# Side-chain changes in a nanobody against an antibiotic biosynthesis monooxygenase

The chosen site on this antibiotic biosynthesis monooxygenase from Pseudomonadota posed a mixed chemical problem. Its helices presented greasy phenylalanine and leucine side chains among carboxylates and arginines, next to a strand with polar backbone groups. A binder had to cover the hydrophobic surface without leaving charges buried and unpaired.

Target sequence: MYVVTVHFTIDLTRFDTFMELMHQQADNSIRLEEGCHQFDVVTDPSKPGEVFLYELYTDRAAFDTHLESEHFFRFFDTTEPMVLTKTVFNWTTCYQPK

Starting nanobody: QVQLVESGGGVVQPGRSLRLSCAASGSTYEIRSQGWYRQAPGKQRELVASITSRSGKTNYADSVKGRFTISRDNSKNTMYLQMNSLKPEDTAVYYCYALDLNEVGPNELIIRLYWGQGTQVTVSS

Backbone model:
Amino acid sequence: MYVVTVHFTIDLTRFDTFMELMHQQADNSIRLEEGCHQFDVVTDPSKPGEVFLYELYTDRAAFDTHLESEHFFRFFDTTEPMVLTKTVFNWTTCYQPK
Amino acid sequence: QVQLVESGGGVVQPGRSLRLSCAASGSTYEIRSQGWYRQAPGKQRELVASITSRSGKTNYADSVKGRFTISRDNSKNTMYLQMNSLKPEDTAVYYCYALDLNEVGPNELIIRLYWGQGTQVTVSS
């Protein structure tokens, strides 16, 4: 399994719009990508403007497919002006309890 | 950083062909996909064609399937769009793009999107 984690800080005046698009992107990733197994969108009321993603893929090639998808491109292009900071990490070892 | 330069646009009659080029210069780390968007006056940009760097998989808008062909020459770092059987509804500014993935530290990634300046394609009788 291949894990990607993303931490956003978002322009507060655009946060609600970003979240609507982010939920659509998460839904599209699960529905349209065979190799995307989990796409969690995490927020906390005590952390205004912050969004954390946990993404689980079959392997690196599945993540590459995600980056090449039309739905990712539309999301990325539309939301780029709303993002103040974005940090992306990848993780190559994932123990999943059965 | 990365510069994308489109060329090959122009004015042509319906049914004719054009070939667009998108030359990349500067430093890229790992291009994942490239492609073409177009924007007609008063409309939003729409995807025309894309090509993935690793597998060469192509994707086309339904309105151009069978008429347009995207390709890439890695030796020249140039992407092409062959546009056949052009129609008036193909009139737009055509923009190339490149999605670049940079690995900037242990397990840390930067994803960047680069756009060209656009080239005009006009199809009129």

All structures and binding effects here were computed rather than measured. Residues were numbered sequentially along each chain, not by an antibody scheme. Each variant was built from and compared with the reference, the best design up to that point, and every change was made in the binder.

## Variant 1

T52I, L99I, E108T and L113F were combined. Originally, T52 in CDR2 touched target E68, while in CDR3 L99 met target F72, E108 met F89, and L113 met F73 and F76. Together, the changes greatly decreased predicted affinity. No reliable complex emerged, so contacts could not explain the loss.

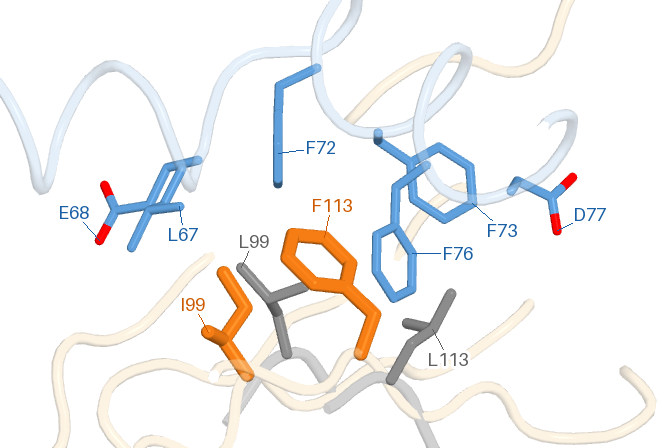
L113F and L99I near target F72, F73 and F76, with old side chains gray, new ones orange and target residues blue. The close-ups each come from a single predicted structure, whose polar contacts are dashed; the text goes by what most predictions agree on, which may be fewer bonds.

## Variant 2

This variant carried T28V, T52V, N107G and I110D. T52 had rested on target E68, and CDR3 residue N107 had packed against and backbone-bonded to target N90; T28 and I110 had no persistent contact. Predicted affinity rose, making this the reference. V52 still touched E68, and G107 kept the backbone bond, suggesting that the asparagine side chain was dispensable. The contacts did not explain the gain.

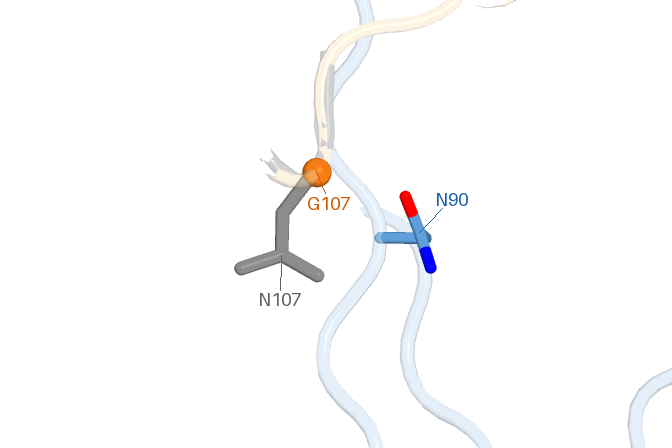
N107G beside target N90.

## Variant 3

Q34M altered a CDR1 residue without lasting target contact, and V52F enlarged the residue against target E68. In silico, affinity improved, and both changes were carried forward. F52 reached target E68 and S69, while M34 made no steady contact. The binder's R54 and S55 backbones gained hydrogen bonds to E68, and its Y37 bonded to target D77, although N59 lost its bond to target E70. A better-seated CDR2 may have helped, but neither change was isolated.

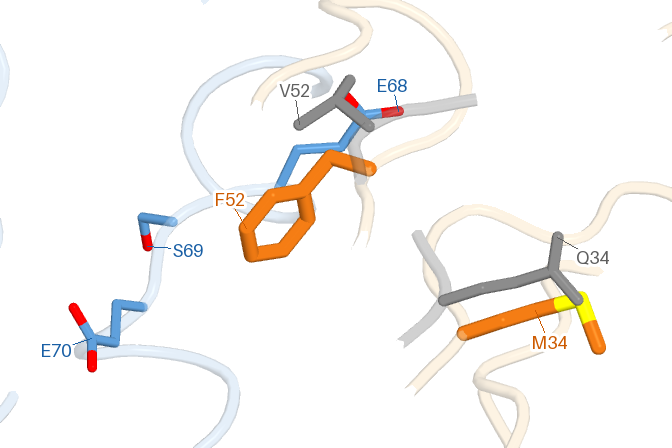
V52F and Q34M with target E68, S69 and E70.

## Variant 4

The changes were S53T, Y97N, L99I and L109E. S53 had grazed target E68; in CDR3, Y97 had touched target F73, L99 had touched F72 and F76, and L109 had touched F63 and V88. Predicted affinity roughly held, and the reference was kept. E109 preserved a backbone bond to target V88, hydrogen-bonded to N90 and formed a salt bridge with R60, which binder E103 lost. Polar gains may have offset the lost F63 packing.

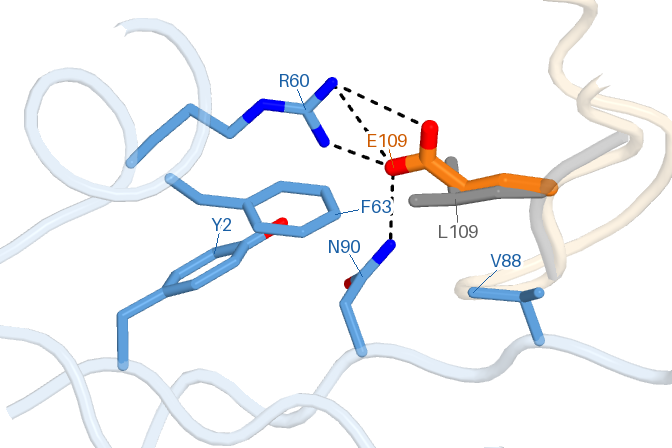
L109E among target Y2, R60, F63, V88 and N90.

## Variant 5

F52K and S55K accompanied L99I and I111Q. F52 had contacted target E68 and S69, S55 had hydrogen-bonded to E68, and L99 and I111 had shared target F76. The modelled strength of binding shrank sharply. The binder could not be placed with confidence; a polar glutamine beside the aromatic patch was one possible cause.

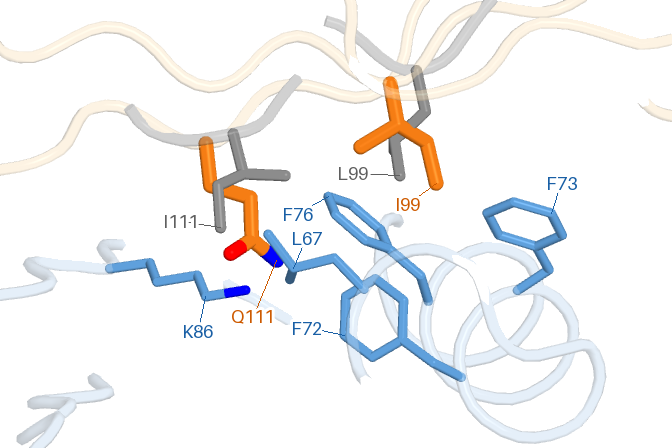
I111Q and L99I near target L67, F72, F73, F76 and K86.

## Variant 6

R32K and S33V in CDR1 were combined with S53I. R32 had formed salt bridges with target D64 and E68, while S33 skimmed target F73 and S53 skimmed E68. These changes decreased predicted affinity. K32 kept the D64 bridge and V33 met E68, but I53 had no stable contact. Binder R54 lost its D64 bridge and CDR2 its backbone bonds to E68, suggesting that isoleucine may have unsettled the loop.

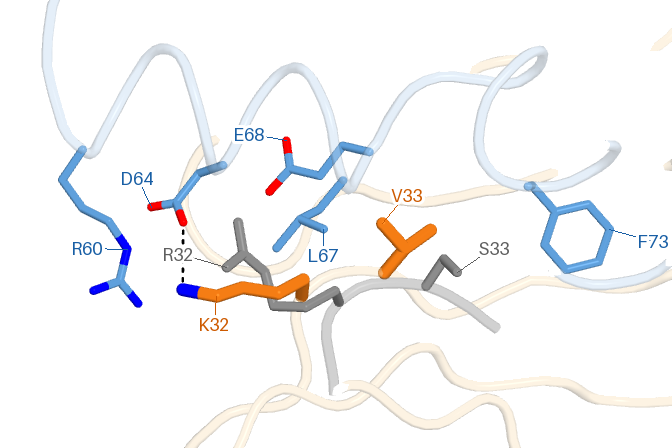
R32K and S33V with target R60, D64, L67, E68 and F73.

## Variant 7

F52E replaced the ring against target E68 and S69, and R54G removed the arginine paired with target D64. Predicted affinity fell steeply relative to the reference. E52 sat near the like-charged E68, which G54 scarcely reached. Adding an acid and removing a base probably both suited this acidic helix poorly.

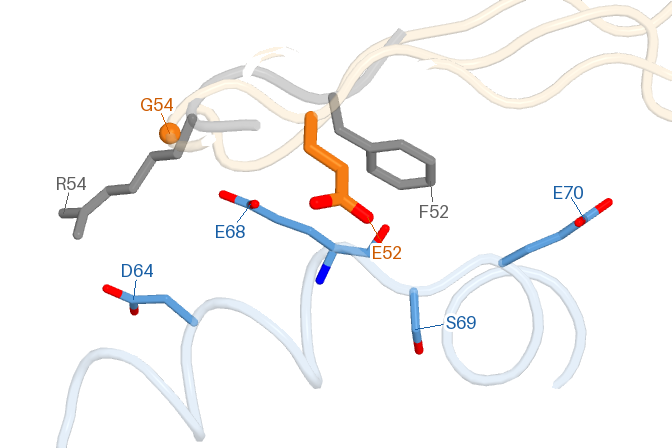
F52E and R54G beside target D64, E68, S69 and E70.

## Variant 8

This variant combined R32P, F52Y, S55H and I111T. R32, F52 and S55 had all engaged target E68, and I111 had lain against target F76. In silico, affinity declined greatly, and no dependable pose was found. Proline cannot form salt bridges and restricts the backbone, which may have contributed.

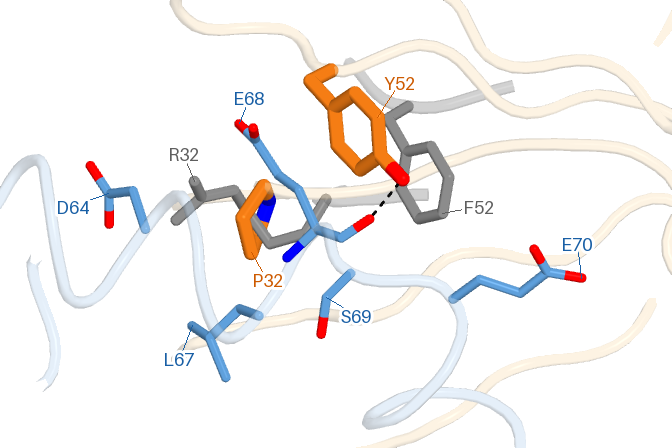
F52Y and R32P near target D64, L67, E68, S69 and E70.

## Variant 9

F52R, L99F and E108W replaced residues touching target E68 and S69, F72 and F76, and F89, respectively. As a result, predicted affinity decreased greatly. R52 paired with target E68, F99 added F73 and W108 added T87, but binder R32 lost its E68 bridge and hydrogen bonds disappeared elsewhere. The large side chains may have made their contacts at the expense of the overall fit.

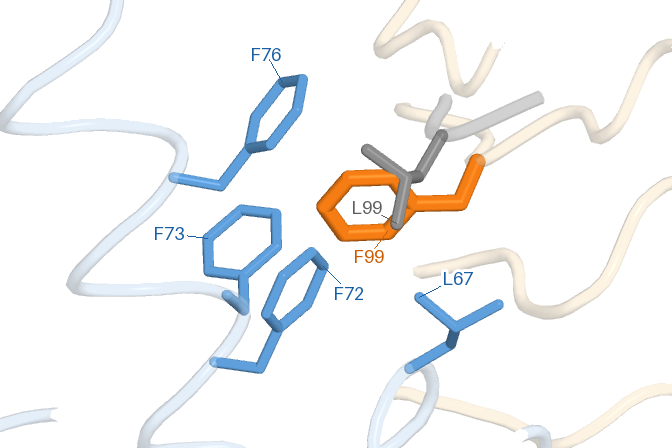
L99F among target L67, F72, F73 and F76.

## Variant 10

S55K replaced a serine hydrogen-bonded to target E68, and I111L reshaped a residue that touched target F76 and bonded through its backbone to K86. The computed strength of binding shrank. K55 found no steady partner, and L111 touched F72 and F76 without the K86 bond. The lost hydrogen bonds plausibly outweighed the added packing.

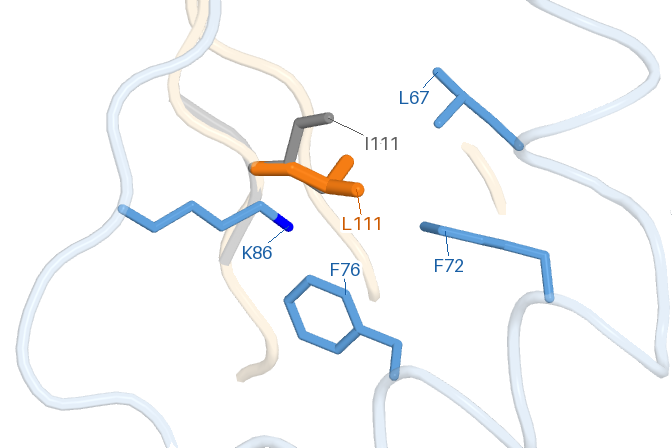
I111L with target L67, F72, F76 and K86.

## Variant 11

S55R changed the same E68-bonded serine, while E108S shortened the residue against target F89. The pair greatly decreased predicted affinity. S108 still touched F89, but R55 made no lasting contact, and binder R54 lost its backbone bond to target E68. As with lysine, a long cation apparently fitted position 55 poorly despite the nearby acid.

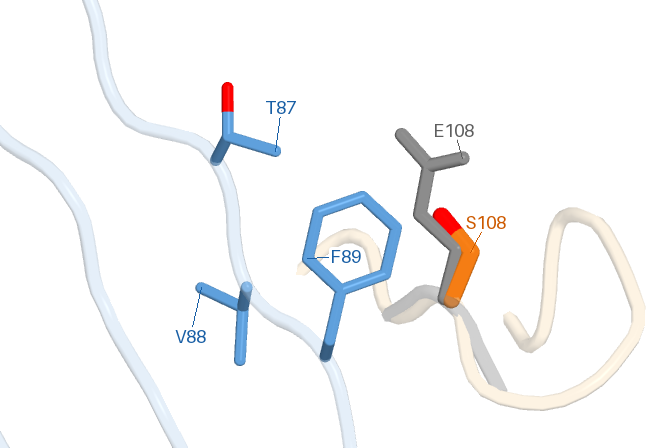
E108S beside target T87, V88 and F89.

## Variant 12

R32K and S33V were tried again, now with F52V. R32 had bridged to target D64 and E68, S33 had brushed F73, and F52 had covered E68 and S69. Predicted affinity rose, and this became the reference. K32 kept the D64 bridge and lay against target L67, while both valines met E68. Binder R54 formed a salt bridge with E68 and a hydrogen bond to target T65, perhaps compensating for lost CDR2 backbone bonds. The contrast with variant 6 suggested that the outcome depended on positions 52 and 53.

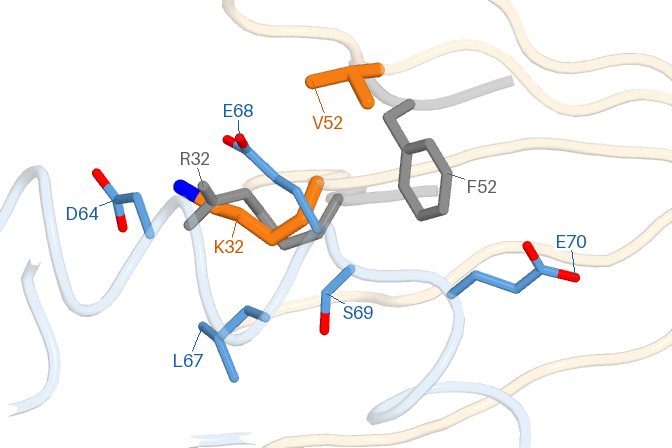
R32K and F52V with target D64, L67, E68, S69 and E70.

## Variant 13

The changes were E30S, L99F, N102L and L113V. E30 in CDR1 had paired with target R60, L99 had touched L67 and F72, and L113 had touched F73, F76 and D77; N102 had no regular partner. In silico, affinity declined sharply. F99 reached more of the aromatic patch, but S30 lost R60, V113 lost D77, and binder K32 packed less. Those losses may have outweighed the ring's contribution.

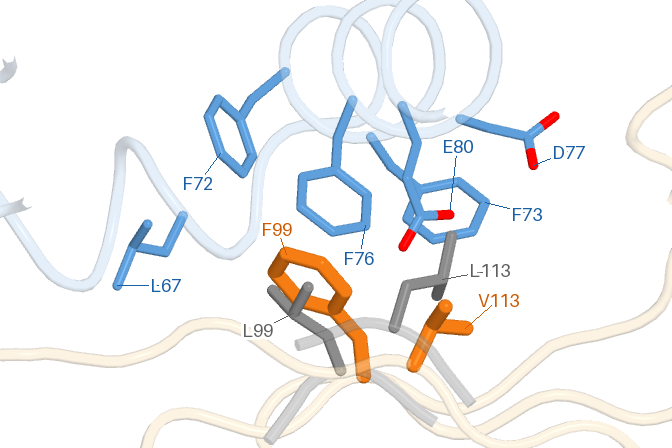
L99F and L113V near target L67, F72, F73, F76 and D77.

## Variant 14

G107L, L109P, I111T and R112Y all lay in CDR3. G107 and L109 had backbone-bonded to target N90 and V88, I111 had touched L67 and F76, and R112 had grazed F76. Predicted affinity decreased greatly, and the binding geometry was uncertain. Proline lacks an amide hydrogen, so it may have disrupted pairing with the target strand.

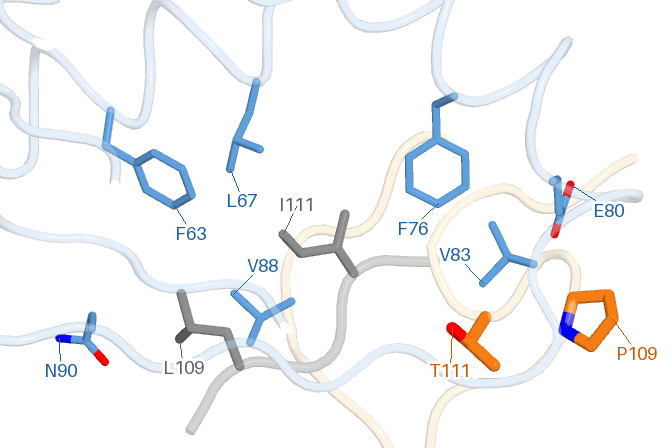
L109P and I111T laid onto the earlier design's pose, near target F63, L67, F76, V88 and N90.

## Variant 15

R54Y and L101Y accompanied L109P. R54 had engaged target D64, T65 and E68, L101 had touched L67, and L109 had met F63 and V88. The modelled strength of binding shrank greatly. No trustworthy pose resulted, leaving the proline and the lost positive charge as plausible but unseparated causes.

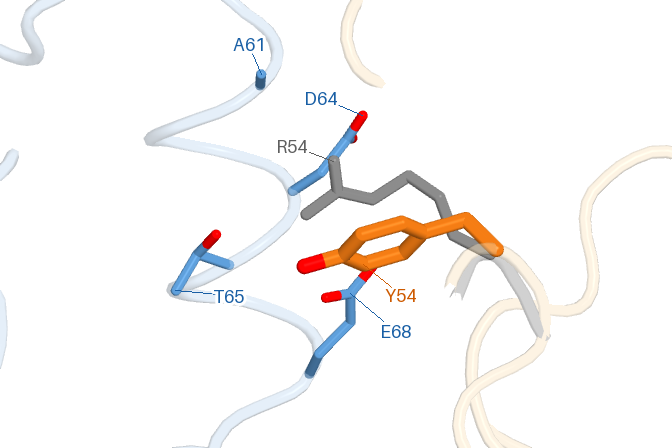
R54Y laid onto the earlier design's pose, beside target A61, D64, T65 and E68.

## Variant 16

Y97S, I111R and R112M were combined. Y97 had rested on target F73 and I111 on L67 and F76, while R112 had only brushed F76. The changes greatly decreased predicted affinity. S97 hardly reached F73, M112 remained marginal, and R111 lay against target F72 and F76 near the like-charged K86. Lost packing and a poorly placed charge were likely explanations.

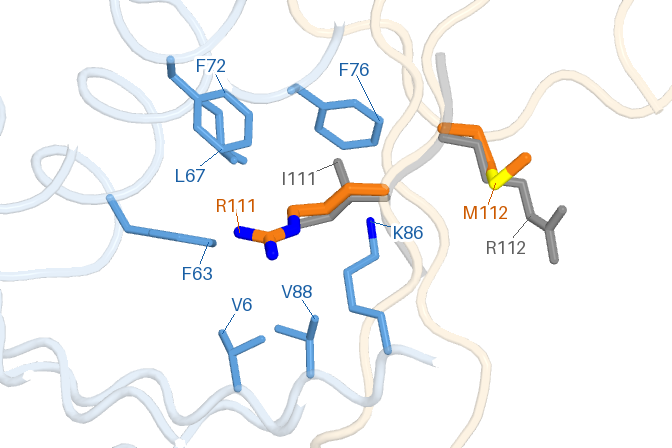
I111R and R112M with target L67, F72, F76 and K86.

## Variant 17

L99E and L101H replaced CDR3 leucines that both touched target L67, with L99 also meeting F72. Predicted affinity fell far below that of the reference. The complex could not be modelled reliably, but burying polar groups against this hydrophobic surface was probably costly.

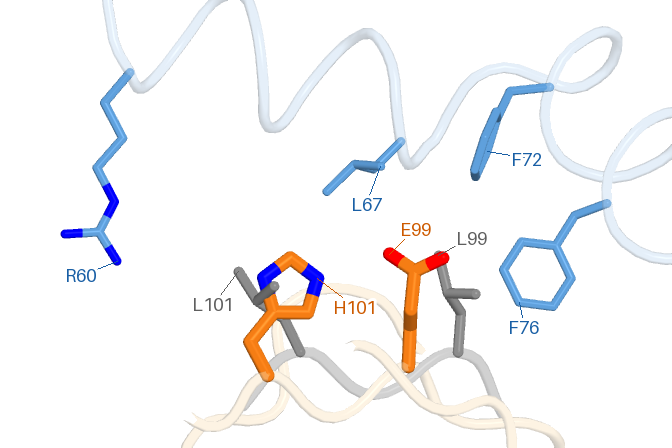
L99E and L101H near target R60, L67, F72 and F76.

## The resulting design and the target's preferences

Variant 12 was the best design overall and was predicted to bind far better than the start. It carried T28V, R32K, S33V, Q34M, T52V, N107G and I110D.

Final sequence: QVQLVESGGGVVQPGRSLRLSCAASGSVYEIKVMGWYRQAPGKQRELVASIVSRSGKTNYADSVKGRFTISRDNSKNTMYLQMNSLKPEDTAVYYCYALDLNEVGPGELDIRLYWGQGTQVTVSS

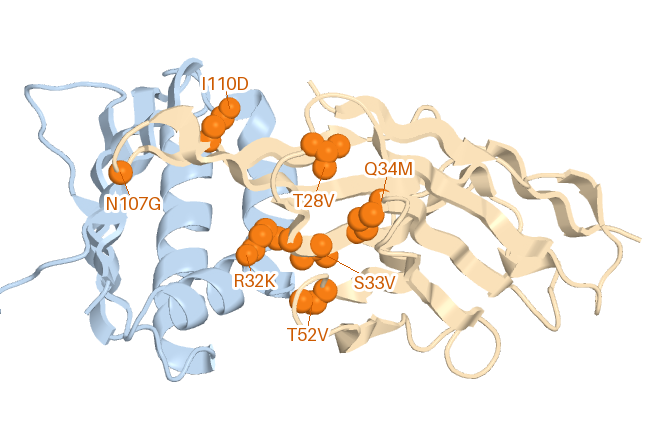
The final complex, with the target pale blue, the binder pale orange and side chains that differ from the start as orange spheres.

Because changes always came in groups, preferences at single positions remained inferences. The predictions favored aliphatic side chains at binder positions 99, 101, 111 and 113 over target L67, F72, F73 and F76, with binder Y37, Y97 and W115 around F73. They also favored backbone pairing of positions 107 and 109 with target N90 and V88. Glycine sufficed at 107, and 109 took leucine or, in one combination, glutamate.

Along the acidic helix, the favored design placed K32 and R54 against target D64 and E68, valines at 33 and 52 against E68, and E30 and E103 against target R60. Serine stayed at 55, and glutamate at 108 against target F89. The predictions disfavored variants with charge at 52, bulky residues at 55, no arginine at 54, proline at 32 or 109, or polar groups or larger rings in place of the aliphatic cluster.